Substitutions in a minibinder against CTD kinase subunit gamma

A lone phenylalanine stands out among the lysines and other mostly polar residues at this site on the target, the CID domain of CTD kinase subunit gamma from Schizosaccharomyces pombe. All structures and binding effects described here are computed, not measured.

Target sequence: DPFEGRMTFLQLLGKLNASQFSQIKPAQFAIKHLDLEEDLYSCIWEELESGSFNTRVNIMYFVDTLCEMCLKNGLTGGYLNMISRDICKLVQNVAPIGAAGAANAPEVRKVLQSLHEKKVIDDNQYKDAMATVEAHE

Starting binder, 93 residues: MKKFSELSDDEKLDVLIIIASVLEEIAEEDGLEKEVEAVYSGEDADAISDSLVEKILERVENDPDFADKLKLFVDEKAEANPGFEKTFKIFLQ

Predicted structure:
Amino acid sequence: DPFEGRMTFLQLLGKLNASQFSQIKPAQFAIKHLDLEEDLYSCIWEELESGSFNTRVNIMYFVDTLCEMCLKNGLTGGYLNMISRDICKLVQNVAPIGAAGAANAPEVRKVLQSLHEKKVIDDNQYKDAMATVEAHE
Amino acid sequence: MKKFSELSDDEKLDVLIIIASVLEEIAEEDGLEKEVEAVYSGEDADAISDSLVEKILERVENDPDFADKLKLFVDEKAEANPGFEKTFKIFLQ
Repeated sequence: DPFEGRMTFLQLLGKLNASQFSQIKPAQFAIKHLDLEEDLYSCIWEELESGSFNTRVNIMYFVDTLCEMCLKNGLTGGYLNMISRDICKLVQNVAPIGAAGAANAPEVRKVLQSLHEKKVIDDNQYKDAMATVEAHE
Repeated sequence: MKKFSELSDDEKLDVLIIIASVLEEIAEEDGLEKEVEAVYSGEDADAISDSLVEKILERVENDPDFADKLKLFVDEKAEANPGFEKTFKIFLQ
């Protein structure tokens, strides 16, 4: 049931904090429900766009873990494609121009480096996303 | 033996996946709820992870059905995730 899937996922995302453990259950849920990939990805954006800047950086940490868990499970499309496609938009939302967004910039750079090392984003995507962080500082 | 805090980032992720999966599969049977809540609260997650591992190992020694379930779970995850078995063995050494 897509409606129940979205509600459950939004509740899990709402419990995210800086601890990596908080990222495991929502990532497992997303991977378990591949038939809902687009719905659950839209939930990530919903929480990101409505959240505080602290919530947004916690979502960015979650994205990093989700990508790593997808790779560990041999899932090379779906979430990985959507995240890499939207990486500059993610950066713009988590670390936008302004004092609050600037506070998130160091953490966004760490996640971008991690995603690049995992090969989730290629050299050009990495360079564009890093330039986006610098443009908004 | 290695502590959770001494593991690499990749090894830490594998351990956290094991703990989360064990708790989902087995925690319906009491005994770990407070430790789980402490990790979710963002307290000293490394020390709490060590305690959870210790309790899981104790249960394995004392409960053959639990030991069989854990072994089956580890075997299943290792099939999907080749690095998982290596990390699991290092963590339990």

Each variant is built on and compared with the template, the best design so far.

1. What does Lys77Gln do in helix 4 of the starting binder, which cannot be placed reliably on the target? Prediction: The modelled interface improves, and the variant becomes the template. Gln77 makes no consistent target contact at this stage, so the contacts do not explain the gain.

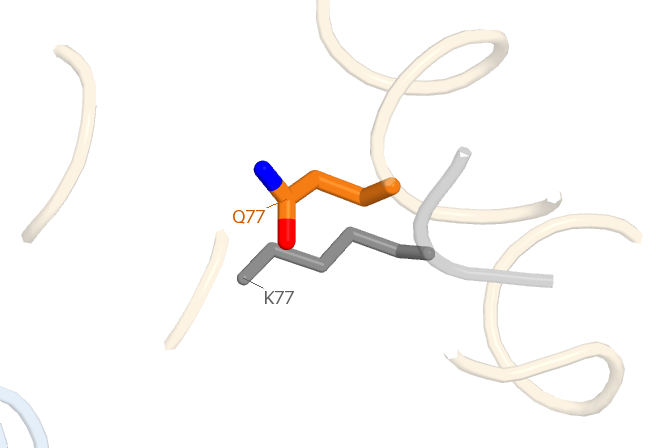
Lys77Gln, with the old side chain gray and the new one orange; target residues, otherwise blue, are too distant to appear. The close-ups each come from a single predicted structure, whose polar contacts are dashed; some don't hold up in repeat predictions, and the text doesn't count them.

2. Binder Ser21, in helix 1, hydrogen-bonds to target Gln28. What follows from Ser21Glu? Prediction: Predicted binding is stronger, and Glu21 is kept. It has no regular partner in this model, but binder Tyr40 now rests against target Phe21, and binder Ala80 against target Asn73. The benefit may come from a shift in how the binder sits.

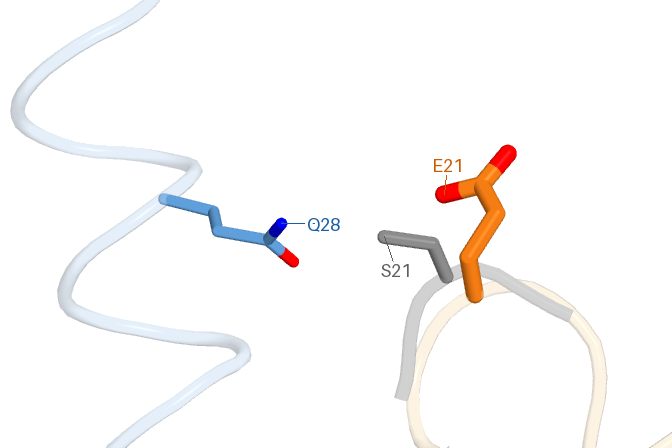
Ser21Glu beside target Gln28.

3. Binder Leu16 (helix 1) touches target Gln20, Phe21 and Ile24. Val39 (helix 2) meets target Phe21 and has a backbone hydrogen bond to Ser19, while Ala80 (helix 4) touches target Asn73. How does Leu16Ile + Val39Ala + Ala80Ser fare? Prediction: The modelled interface deteriorates, and the template stays. All three positions keep their partners, with Ser80 now hydrogen-bonding to Asn73. However, binder Ala20 and Leu23 lose target Phe21, and binder Leu13 loses target Met69, suggesting that the added polar bond cannot repay poorer hydrophobic packing.

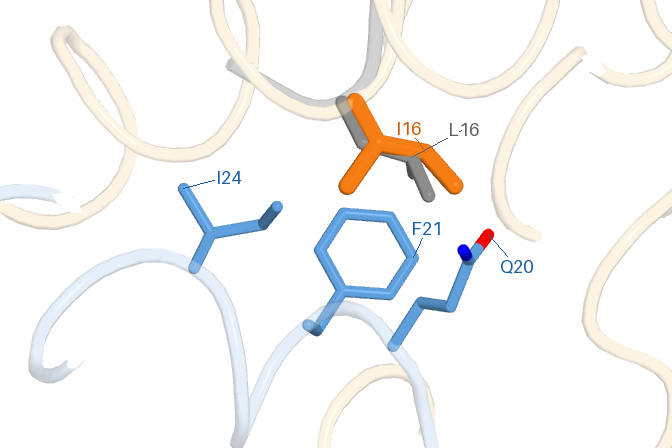
Leu16Ile with target Gln20, Phe21 and Ile24.

4. Binder Val39 and Tyr40 in helix 2 both touch target Phe21 and form backbone hydrogen bonds to Ser19 and Asn17, respectively. The binder's loop residue Asn81 lies against target Lys72. What comes of Val39Leu + Tyr40Gln + Asn81Asp? Prediction: The combination is predicted to be beneficial, and all three are carried forward. Leu39 keeps the Phe21 contact. Gln40 hydrogen-bonds to the backbone of target Lys15, touches Ser22 and makes backbone hydrogen bonds to Asn17 and Ser19. Asp81 forms a salt bridge with Lys72, as binder Asp10 loses its own. Charge pairing and added hydrogen bonds plausibly help, though no single substitution can be credited.

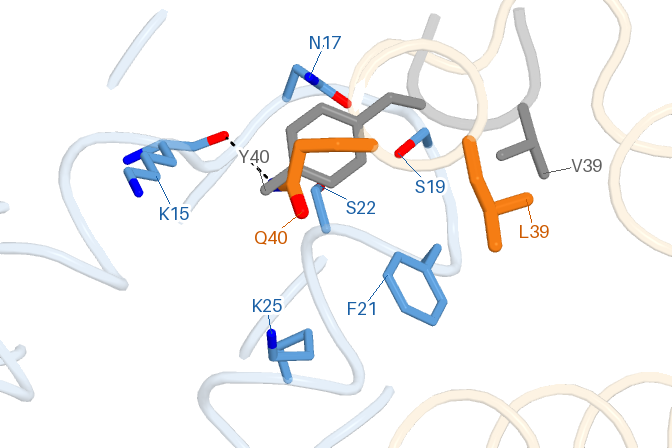
Tyr40Gln and Val39Leu with target Lys15, Asn17, Ser19, Phe21, Ser22 and Lys25.

5. Binder Ala80 sets its methyl group against target Asn73. What is the effect of Ala80Lys? Prediction: Predicted binding is essentially unchanged, so Ala80 stays. Lysine touches the same asparagine, and its flexibility may let the added charge escape into solvent.

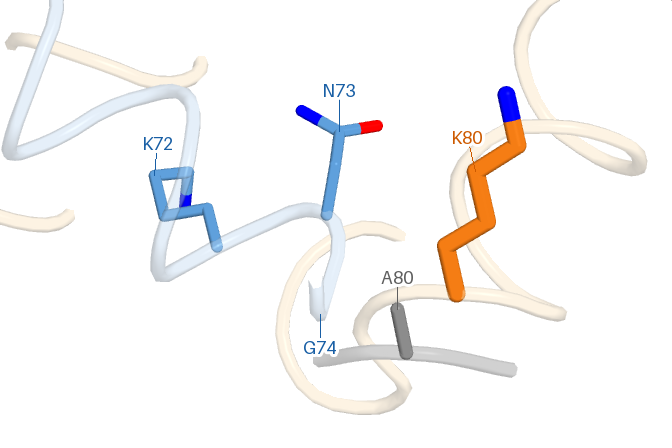
Ala80Lys near target Lys72, Asn73 and Gly74.

6. In the current template, binder Asp10 (helix 1) lies near the like-charged target Glu68, Glu21 forms a salt bridge with target Lys32, and Gln77 hydrogen-bonds to target Asn73. What happens with Asp10Asn + Glu21Trp + Gln77His? Prediction: Predicted binding is much weaker, and the variant is dropped. Asn10 touches target Lys72, Trp21 finds no lasting partner, and His77 only grazes target Gln28. Losing two polar links probably outweighs any relief of charge repulsion.

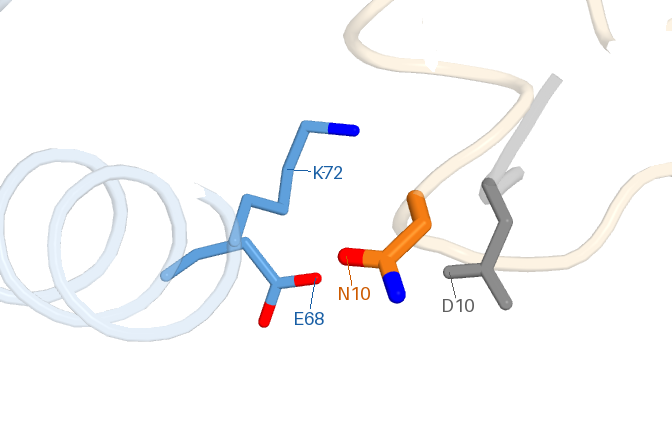
Asp10Asn with target Glu68 and Lys72.

7. Binder Asp30, in helix 1, has no persistent target contact. Does Asp30Pro matter? Prediction: It is predicted to be neutral and is not adopted. Pro30 also stays off the target, while some packing elsewhere is rearranged. Proline often disrupts helices, but may be tolerated this close to the helix end.

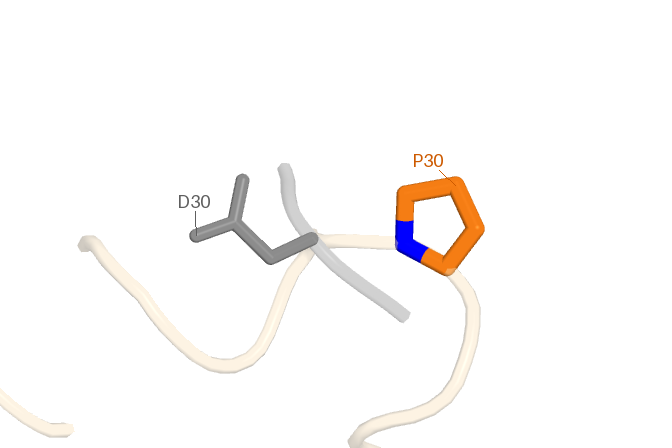
Asp30Pro, with the old binder overlaid on the new pose and no target residue near enough to draw.

8. Binder Leu23, in helix 1, leans on target Phe21. What does Leu23Val bring? Prediction: Predicted binding is improved, and Val23 joins the template. It touches the same ring. A shorter hydrophobic side chain may fit more comfortably, but the unchanged contacts leave the reason open.

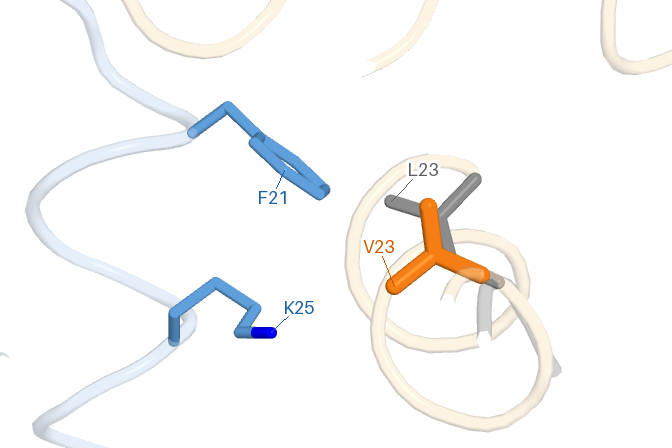
Leu23Val beside target Phe21 and Lys25.

9. Binder Leu32, in helix 2, does not regularly reach the target. How does Leu32Ala compare? Prediction: Predicted binding is about the same, and the template keeps leucine. Ala32 has no regular target partner either, which may be why trimming the side chain matters little.

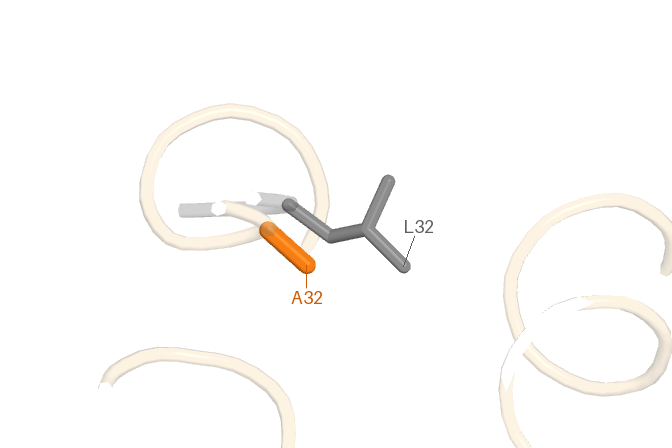
Leu32Ala, with no target residue within drawing range.

10. Binder Glu21 and Asp81 pair with target Lys32 and Lys72, while Gln40 touches target Ser22 and has backbone hydrogen bonds to Asn17 and Ser19. What results from Glu21Asn + Gln40Tyr + Asp81Asn? Prediction: The set is predicted to be neutral, leaving the template as it is. Asn21 hydrogen-bonds to target Lys25 and Gln28. Tyr40 keeps the backbone bonds and adds contacts with target Lys15 and Phe21. Asn81 still touches Lys72, which now pairs with binder Asp10. These gains may offset the two lost salt bridges.

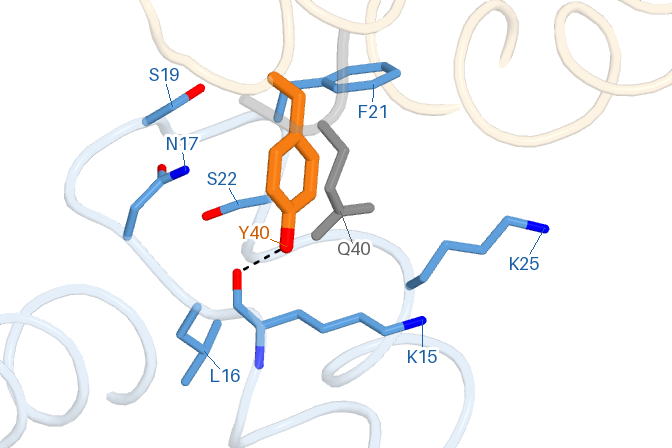
Gln40Tyr with target Lys15, Asn17, Ser19, Phe21 and Ser22 among the residues drawn.

11. Binder Leu16 touches target Gln20 and Ile24, Gln77 bonds to target Asn73, and Asp81 pairs with target Lys72. Where does Leu16Tyr + Gln77Ser + Asp81Lys lead? Prediction: The modelled interface deteriorates sharply, and none is kept. Tyr16 meets target Gln20, Phe21 and Ile24, but Ser77 loses Asn73, and Lys81 leaves Lys72 for a hydrogen bond to target Asn17. Charge reversal beside a lysine is a plausible cause, although the other substitutions may contribute.

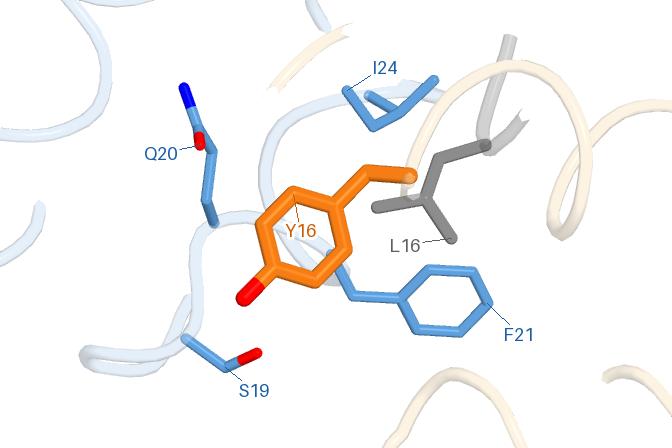
Leu16Tyr with target Ser19, Gln20, Phe21 and Ile24.

12. Binder Ser41, in helix 2, just brushes target Asn17 and Ser19. What does Ser41Asn do? Prediction: Predicted binding is greatly reduced, and Ser41 stays. The binder can no longer be placed with confidence. A larger side chain might crowd the target loop held by neighbouring Gln40, but serine's faint contacts do not explain so large an effect.

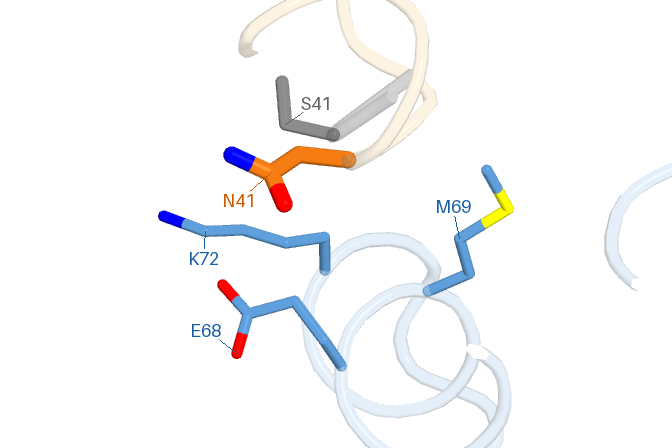
Ser41Asn, with the old binder overlaid on the new pose, near target Glu68, Met69 and Lys72.

13. Binder Asp14 and Glu21 in helix 1 form salt bridges with target Lys72 and Lys32, and Gln40 lies along target Asn17, Ser19 and Ser22. How does Asp14Asn + Glu21Gln + Gln40Arg fare? Prediction: The combination is predicted to be strongly deleterious, and the template stands. No reliable binding arrangement emerges. Removing two negative charges and adding a positive one probably suits this lysine-rich surface poorly, though the individual effects cannot be separated.

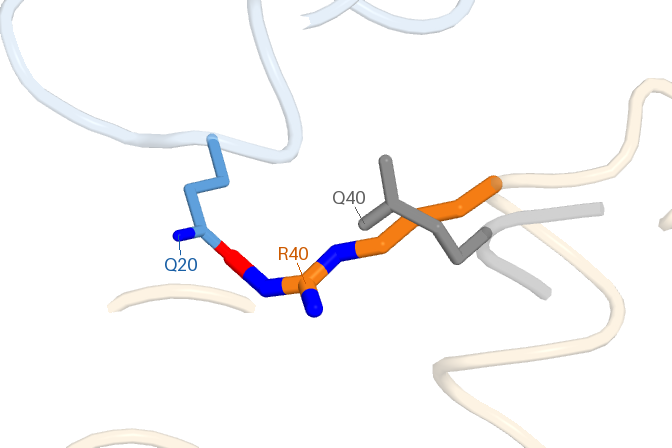
Gln40Arg, with the old binder overlaid on the new pose, near target Gln20.

14. Binder Ala80 still rests against target Asn73. What follows from Ala80Trp? Prediction: Predicted binding is probably weaker, so alanine is retained. Trp80 touches Asn73 too, but binder Val23 loses target Phe21, and Gln40 loses its backbone bond to target Ser19. The rigid ring may nudge the binder aside in a way that flexible lysine does not.

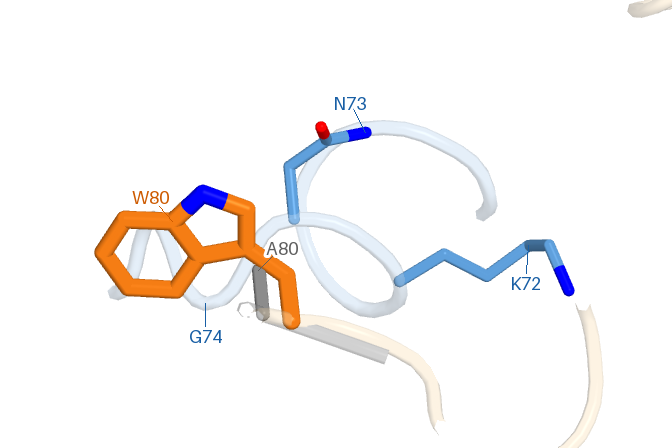
Ala80Trp near target Lys72, Asn73 and Gly74.

The best design overall carries Ser21Glu + Leu23Val + Val39Leu + Tyr40Gln + Lys77Gln + Asn81Asp. Its predicted binding is far stronger than that of the starting binder, and its interface is modelled with moderate confidence.

Final sequence: MKKFSELSDDEKLDVLIIIAEVVEEIAEEDGLEKEVEALQSGEDADAISDSLVEKILERVENDPDFADKLKLFVDEQAEADPGFEKTFKIFLQ

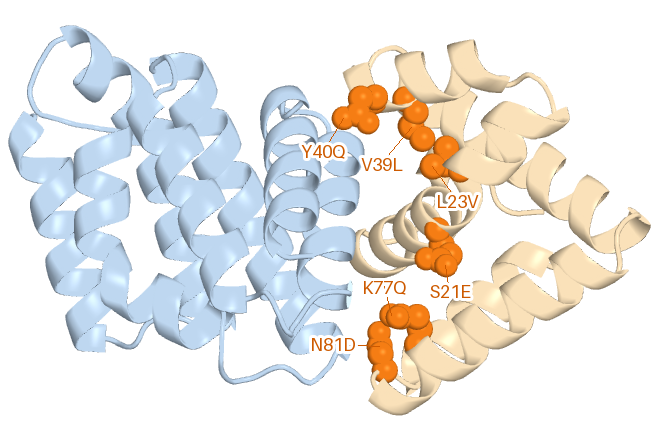
The final complex, with the target pale blue, the binder pale orange and side chains that differ from the start as orange spheres.

What does this target want from a binder? The predictions favor a hydrophobic centre bordered by acidic and polar groups. Binder Ile19, Ala20, Val23 and Leu39 surround target Phe21, with valine preferred to leucine at 23. The aliphatic binder residues Leu13, Leu16 and Ile17 cover target Ile24 and Met69.

Around that centre, binder Asp14 and Asp81 pair with target Lys72, Glu21 with target Lys32, and Glu24 with target Lys25. Neutral amides at 21 and 81 appear tolerable when other contacts compensate. Binder position 40, as glutamine or tyrosine, holds target Asn17 and Ser19 through backbone hydrogen bonds, and Gln77 bonds to target Asn73.

The predictions argue against asparagine in place of binder Ser41, and probably against tryptophan at 80. They also disfavor combinations that loosen packing around target Phe21, give up both the Lys32 salt bridge and the Asn73 hydrogen bond, or remove acids while adding positive charge opposite the target's lysines.